The surface this antibody covers is the face of a helix and a neighbouring strand on a MIP18 family-like domain-containing protein from Planctomycetota. Structures and effects on binding alike come from computation, with no experiment behind them.

The target sequence: MSDETTPQADPTTTPEATQGPDQEDILTALKAVKDPEIGVNIVDLGLIYAVQTREGEVDVEMTLTTPACPAGPQILGEATQVIESLQGVSKANVKLVMSPPWSPDRMSEDARDELGMF

The starting antibody, an Fv of heavy-chain and light-chain variable domains: VH: QVQLPESGPRLVKPSETLSLTCSVSGESISSGDYSWTWIRQHPGKGLEWIGNILRLGITRYSPSLKTRLTISIDTSKNQFYLRLNSATAADTAVYYCARDSWKLDDDGYAHLVIAVWGQGTTVTVSS VL: DIVMTQSPLSLPVTPGEPASISCRSSQSLVDTSGYSQLDWYLQKPGQSPQLLIYLVSNRYSGVPDRFSGSGSGTYFTLKISRVEAEDVGVYYCMQDLQIPYTFGQGTKVEIK

Computed backbone of the complex, before any changes:
Amino acid sequence: MSDETTPQADPTTTPEATQGPDQEDILTALKAVKDPEIGVNIVDLGLIYAVQTREGEVDVEMTLTTPACPAGPQILGEATQVIESLQGVSKANVKLVMSPPWSPDRMSEDARDELGMF
Amino acid sequence: QVQLPESGPRLVKPSETLSLTCSVSGESISSGDYSWTWIRQHPGKGLEWIGNILRLGITRYSPSLKTRLTISIDTSKNQFYLRLNSATAADTAVYYCARDSWKLDDDGYAHLVIAVWGQGTTVTVSS
Amino acid sequence: DIVMTQSPLSLPVTPGEPASISCRSSQSLVDTSGYSQLDWYLQKPGQSPQLLIYLVSNRYSGVPDRFSGSGSGTYFTLKISRVEAEDVGVYYCMQDLQIPYTFGQGTKVEIK
């Protein structure tokens, strides 16, 4: 089973009127947010399920490695504020979703190698 | 028990810089779990949010103060700071530092909560 | 800026009686989640503000259950079911939907 095509967009260099970041910009910014127990950023962990943009707003659906992660509120809050710090973003809506459940198969190859998982 | 004592000069002359320190005790400011806020309370008036600094260094400032305002953090000293240039009498207030934390609602969204406040320090801007 | 207007500004009470404070915002405080971004604080005499209620109706840790909050959109209410002497002070509502976060002007609760 291959990962659903990772949402990592290729770097795009198509600057429009600078109204806000594209999905790749948002995913790059989210790499600053790490799961504090695992020490890997939330993008490489495969926690980001969906990213959508509309007129200065960004909607993100994401999950956690475990349903009861005590760092969950802080991870989502940091994700929210990282996105809201981007030029052109007036609001970020980062929602915790529990379906489908996260699995290690969602991690990037680099994250799996770093954690010693095969 | 986290505590957030504020300190700094209690009297500031007009046009000079108002500088305050919040010394965080009971936990590490670099934990990555919180953001840090300044709020002031004017004599005979209510509370005014000044701004905050996130653990990643991102600052958010009240638009009315933004051109004069700097909030910064020094993790080695476990402190964060308020600097307000070109002080005027309107800056006379009790200044509080605070710690923000995140709470999830039932729909899975995170909301900021300003739950832990310092005791406040009075700053007077006067000749 | 979102203007927060409290009523009444002064509220003399008798211990054991209920009390009610209202807060109105100049625009809706509902965010994309459907929740209103409204908190309540109490500043007792000589103290810094303390959080009572967040997200309209959630009591913060250690807050007695005689405090309750309700409302949505632009109109919110804090209720104290039976006022105690230790409840005196100034009550503030605050919105944290958008920067700058703003407070109401305060409601002073005092014993008659």

Numbering runs sequentially along each chain. Heavy-chain CDR-H2 lies against the target helix around E78 to E84, CDR-H3 reaches from target P73 across to the strand at N93 to L96, and light-chain CDR-L1 meets that same strand. Each round is compared with the parent sequence, the best design up to that point.

Can I make heavy-chain S101D/W102F without losing binding?

Yes, binding is predicted to improve, and both substitutions enter the parent sequence. In CDR-H3, phenylalanine packs against target P73, Q74 and G77 just as tryptophan does, so the smaller ring seems sufficient. Position 101 has no steady contact before or after, and the contacts leave the gain unexplained.

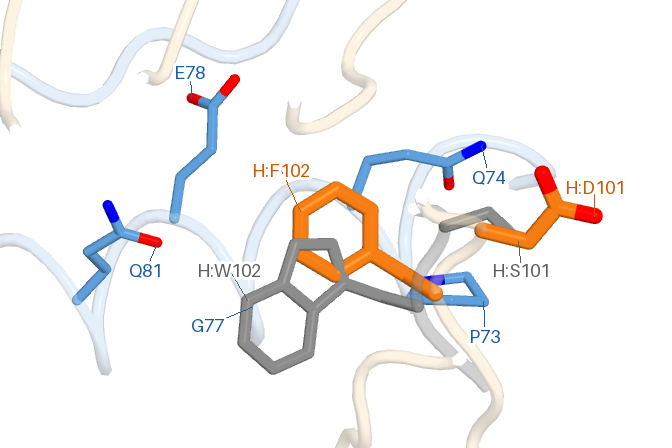
Heavy-chain W102F and S101D near target P73, Q74 and G77, with old side chains gray, new ones orange and target residues blue. The close-ups each come from a single predicted structure, whose polar contacts are dashed; a bond that most other predictions lack is treated as absent in the text.

What is the verdict on heavy-chain L56M/A110P: a help, a hindrance or neither?

A predicted help, and both are carried forward. In CDR-H2, L56 only grazes target A32 and E78, whereas the longer, flexible methionine settles against them. Proline keeps alanine's contact with target L76, adds G77 and may stiffen CDR-H3. At target Q74, a backbone hydrogen bond from heavy-chain G32 replaces packing by heavy-chain D33. Either substitution could supply the gain.

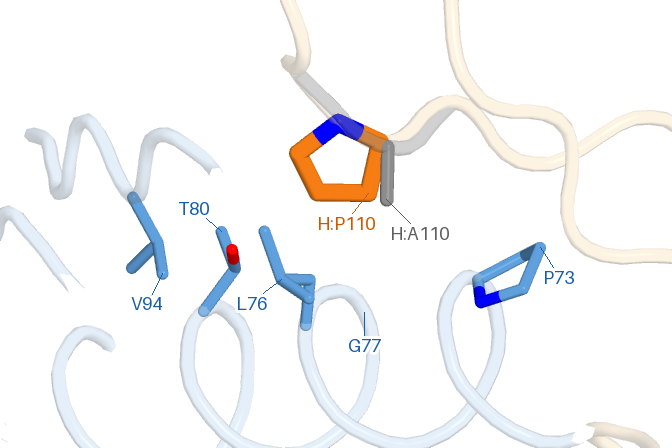
Heavy-chain A110P beside target L76, G77 and T80.

Does heavy-chain Y109N/P110V bind more strongly than the parent sequence?

No, modelled binding weakens, so the parent stays. Y109 lies along target N93, V94 and K95, but asparagine merely brushes the last two. Valine preserves proline's contacts with target L76 and G77, which points to the missing ring, although heavy-chain G32 also loses its hydrogen bond.

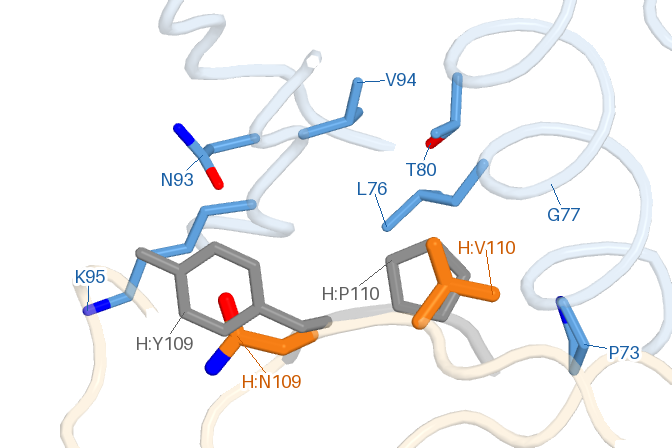
Heavy-chain P110V and Y109N with target L76, G77 and N93 to K95.

Can I introduce heavy-chain L54P/F102S and keep binding?

No, predicted binding falls sharply, with no reliable placement of the antibody, and the pair is dropped. In the parent, L54 rests on target E78 and Q81, and F102 covers target P73, Q74 and G77. Serine offers little of that ring's surface, and proline may distort CDR-H2; either could be responsible.

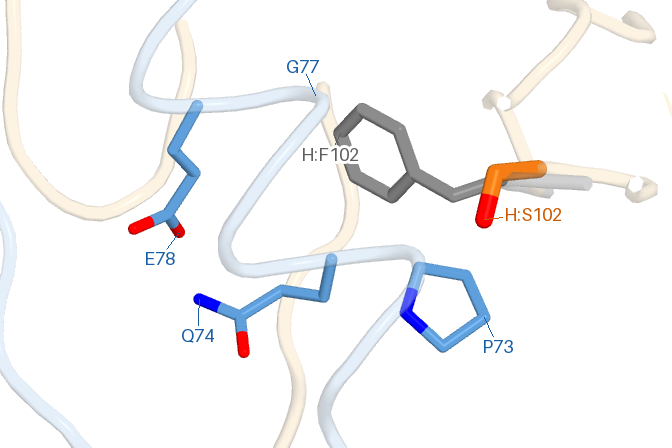
Heavy-chain F102S, laid onto the earlier design's pose, near target P73, Q74 and G77.

Is heavy-chain L54I/P110E a help, a hindrance or neither?

A large predicted hindrance, again without a trustworthy pose, and neither is kept. Isoleucine changes the branching of the side chain lying on target E78 and Q81. Glutamate puts a charge where proline meets nonpolar target L76 and G77, plausibly the costlier change because burying a charge is unfavourable.

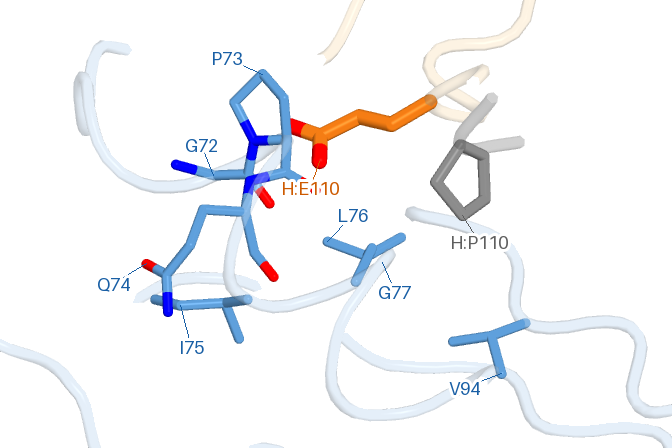
Heavy-chain P110E, laid onto the earlier design's pose, near target L76 and G77.

Does heavy-chain R60I/L104N bring stronger binding?

No, it is predicted to be far weaker, with no dependable pose, and the parent stands. Isoleucine cannot reproduce the salt bridge from R60, in CDR-H2, to target E84. In CDR-H3, polar asparagine probably suits target P73 and L76 less well than the leucine that packs there. This round cannot separate the two costs.

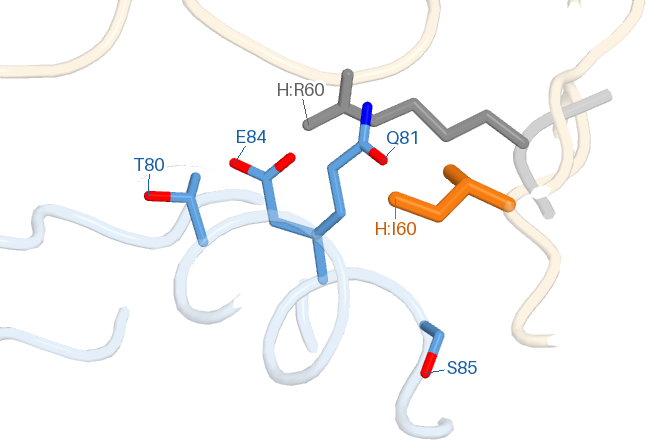
Heavy-chain R60I near target Q81, E84 and S85.

Can I combine heavy-chain Y109N with light-chain D31Y at no cost to binding?

No, binding is expected to drop, and the pair is set aside. Light-chain D31, in CDR-L1, gives up a salt bridge with target K91, while its tyrosine replacement hydrogen-bonds to the backbone of target A92 and V94 and packs on N93. Heavy-chain N109 again hardly reaches the strand. The new contacts apparently fail to repay the losses.

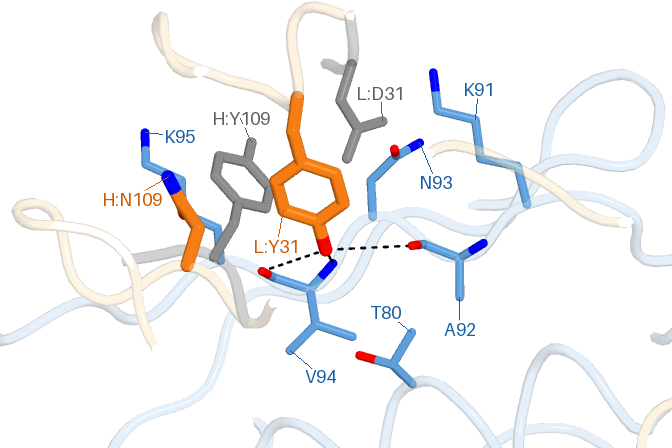
Light-chain D31Y and heavy-chain Y109N along target K91 to K95.

How would you judge heavy-chain G108D/Y109S?

A hindrance in the model, so the parent is unchanged. G108 forms a backbone-to-backbone hydrogen bond with target L96, whereas aspartate only packs against it, perhaps because the bond needs glycine's flexibility. Serine reduces tyrosine's broad strand contact to a faint touch on target V94. Further away, heavy-chain R55 loses its salt bridge with target E78.

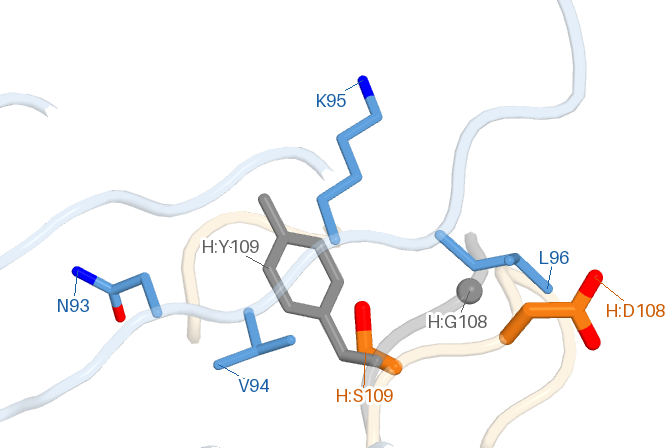
Heavy-chain G108D and Y109S along target N93 to L96.

Does heavy-chain D33G with light-chain Q37K outdo the parent sequence?

Yes, stronger binding is predicted, and both are adopted. Neither position touches the target much: heavy-chain 33, in CDR-H1, only skims it, and light-chain 37 has no steady contact. Nearby, however, heavy-chain Y34 gains packing on target Q74, heavy-chain F102 a backbone hydrogen bond to it, and heavy-chain S35 a hydrogen bond to target Q81, while some other contacts go. Glycine may let the loop resettle and ease repulsion from target E78, but its effect is not isolated.

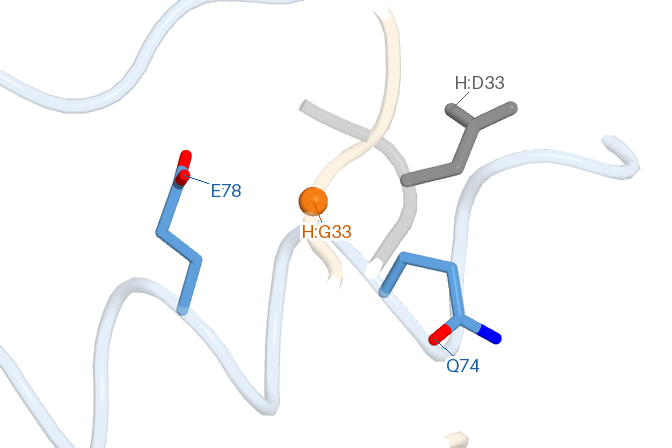
Heavy-chain D33G near target Q74 and E78, with the old binder laid onto the new pose.

Can I make heavy-chain R55D/L104I without harming binding?

No, a steep loss is predicted, no convincing pose emerges, and the pair is discarded. Aspartate replaces the CDR-H2 salt bridge to target E78 with a like charge, which probably repels. Isoleucine remains hydrophobic but may fit target P73 and L76 differently from leucine.

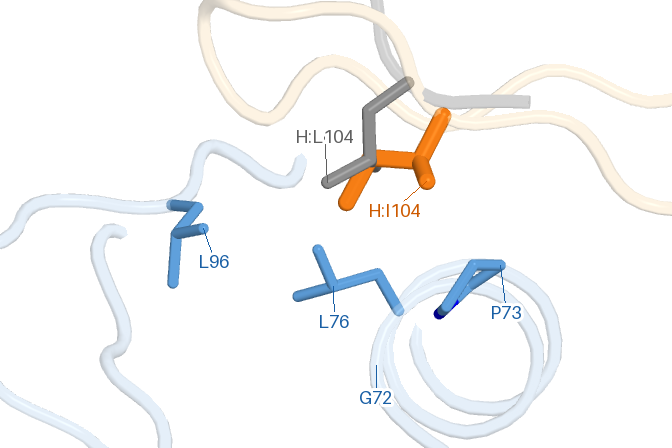
Heavy-chain L104I near target P73, L76 and L96.

Would heavy-chain I58E/T59I help, hinder or do neither?

It hinders greatly in the prediction and is not kept. In CDR-H2, I58 packs on target V82, while glutamate instead touches and hydrogen-bonds to target S85. Position 59 has no steady contact either way, and heavy-chain N52 loses its hydrogen bond to target Q81. A polar contact seems a poor exchange for hydrophobic packing here.

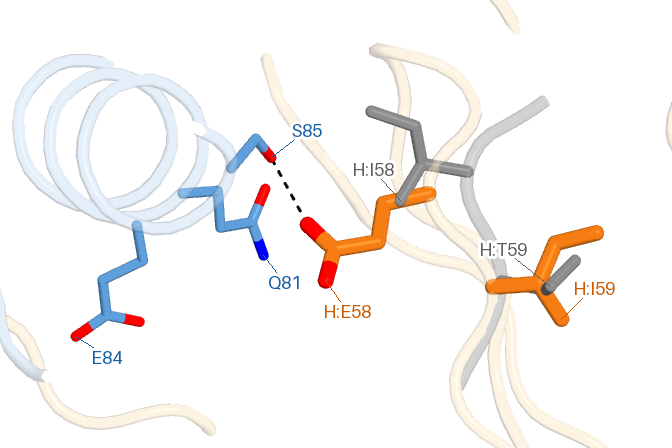
Heavy-chain I58E and T59I near target Q81, E84 and S85, with the old binder laid onto the new pose.

Does heavy-chain F102Y/Y109F strengthen binding?

No, predicted binding about matches the parent sequence, which stays. Y102 keeps target P73, Q74 and G77 and the backbone hydrogen bond, though it no longer packs on target Q81. F109 covers the same strand residues as tyrosine. The rings appear to matter more than a hydroxyl at either site.

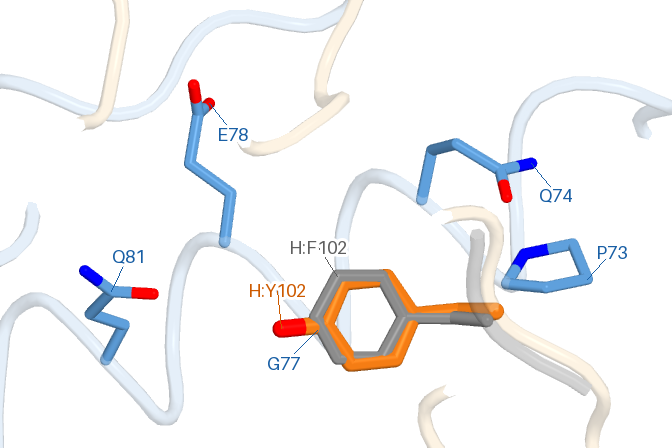
Heavy-chain F102Y near target P73, Q74, G77 and Q81.

Can I try heavy-chain R55M/Y109L and still hold on to binding?

No, computed binding drops heavily, and the parent remains. Uncharged methionine loses the salt bridge to target E78 and finds no steady contact, and neighbouring heavy-chain M56 also leaves E78. Leucine still lies along target N93 to K95, so the lost charge is the likelier cause.

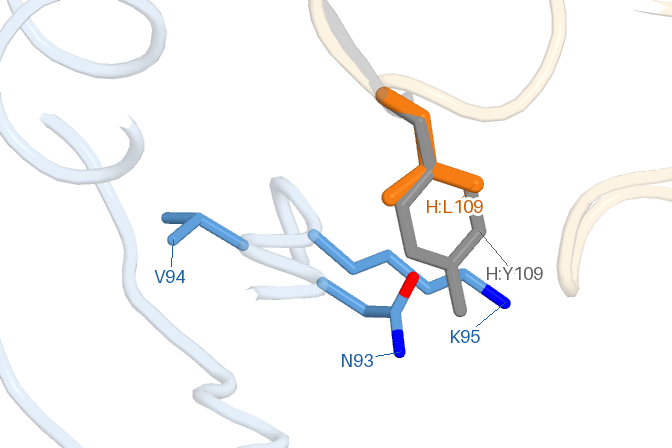
Heavy-chain Y109L beside target N93, V94 and K95.

What is the verdict on heavy-chain L54I/P110N?

A predicted hindrance, and it is left behind. I54 keeps target Q81 and adds E78, but asparagine holds only target L76, losing proline's contact with G77. The heavy-chain Y34 and S35 contacts also disappear. Since L54I can adopt a pose here, glutamate looks more suspect in the earlier L54I/P110E round, although the parents differ.

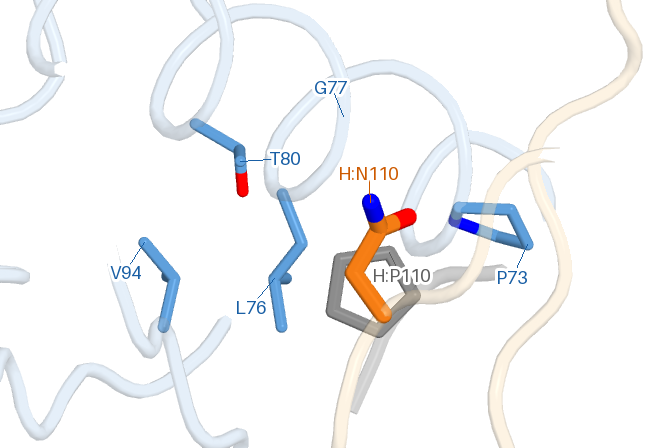
Heavy-chain P110N beside target L76, G77 and T80.

Does heavy-chain Y109N/P110L improve on the parent sequence?

No, modelled binding is much weaker, and neither is retained. Asparagine hydrogen-bonds to target K95 but gives up tyrosine's packing along the strand. Leucine still meets target L76 and G77, yet heavy-chain Y34 and F102 lose their packing and hydrogen bond, respectively, at target Q74. Its bulk may shift the loop, adding to the cost of the missing ring.

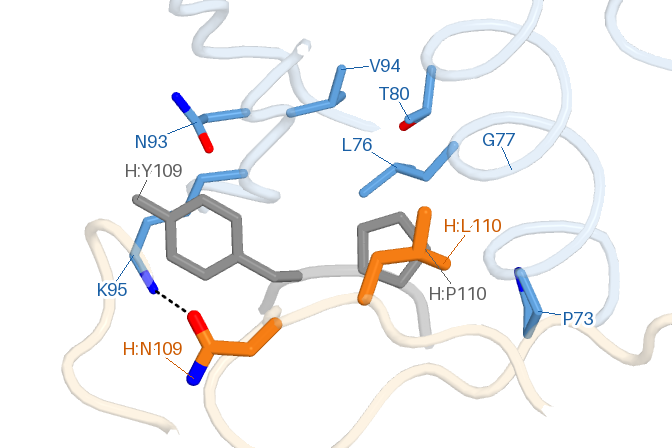
Heavy-chain P110L and Y109N with target L76, G77 and N93 to K95.

Can I make heavy-chain N52Q/D107S without a loss of binding?

Yes, binding is expected to hold about steady, so the parent stays. In CDR-H2, glutamine preserves asparagine's hydrogen bond to target Q81, though heavy-chain S35 loses its own. Position 107, in CDR-H3, scarcely touches target K95 and L96 as either residue, suggesting that its charge contributes little.

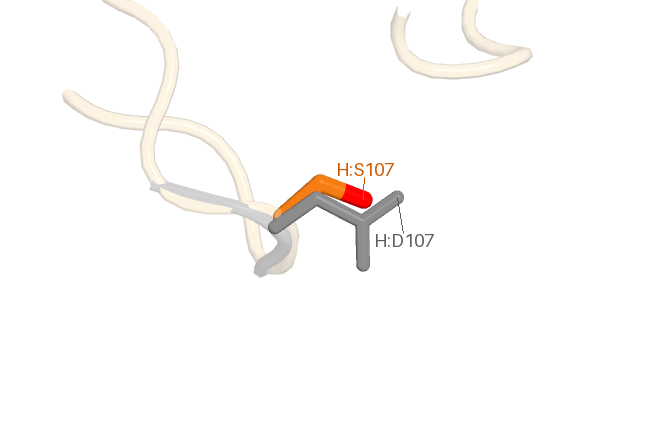
Heavy-chain D107S, with no target residue close enough to be drawn.

Is heavy-chain S35T/R60N a help, a hindrance or neither?

Neither, by prediction, and the parent is kept. Threonine maintains serine's hydrogen bond to target Q81. N60 trades the salt bridge with target E84 for a hydrogen bond to Q81, as heavy-chain N52 loses its own. That bridge thus seems replaceable, which casts more suspicion on L104N in the R60I/L104N round.

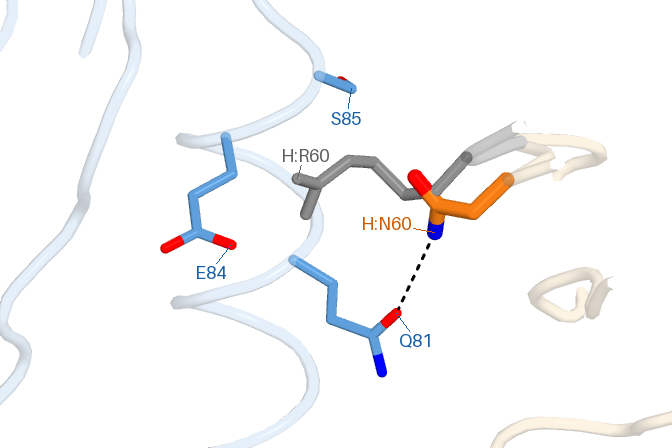
Heavy-chain R60N near target Q81, E84 and S85.

Which design comes out best overall?

It carries heavy-chain D33G/L56M/S101D/W102F/A110P and light-chain Q37K. It is predicted to bind far better than the starting antibody, with a confidently modelled interface.

Its sequence: VH: QVQLPESGPRLVKPSETLSLTCSVSGESISSGGYSWTWIRQHPGKGLEWIGNILRMGITRYSPSLKTRLTISIDTSKNQFYLRLNSATAADTAVYYCARDDFKLDDDGYPHLVIAVWGQGTTVTVSS VL: DIVMTQSPLSLPVTPGEPASISCRSSQSLVDTSGYSKLDWYLQKPGQSPQLLIYLVSNRYSGVPDRFSGSGSGTYFTLKISRVEAEDVGVYYCMQDLQIPYTFGQGTKVEIK

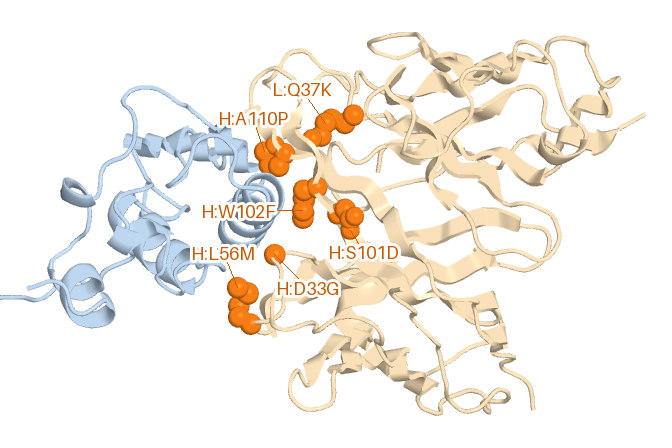
The whole final complex, with the target pale blue, the binder pale orange and side chains that differ from the start as orange spheres.

What does this target want from a binder?

With the caution that substitutions always come in pairs here, the predictions favor nonpolar cover across the helix: an aromatic ring at heavy-chain 102 over target P73, Q74 and G77, with heavy-chain L104 and P110 around target L76. From CDR-H2 they favor R55 opposite target E78, M56 against target A32 and E78, L54 on target Q81 and I58 on target V82. Hydrogen-bonding side chains at heavy-chain 35 and 52 suit target Q81, and glycine at heavy-chain 33 accompanies added contacts nearby.

Along the strand, they favor heavy-chain G108 for the backbone bond to target L96, tyrosine or phenylalanine at heavy-chain 109, and light-chain D31 and T32 facing target K91 and N93. Heavy-chain 107 and the salt bridge from heavy-chain 60 appear more forgiving. The changes to avoid, on these predictions, are removing the positive charge at heavy-chain 55, putting small polar residues at heavy-chain 102 or 109, and placing polar or charged side chains at heavy-chain 58, 104 or 110.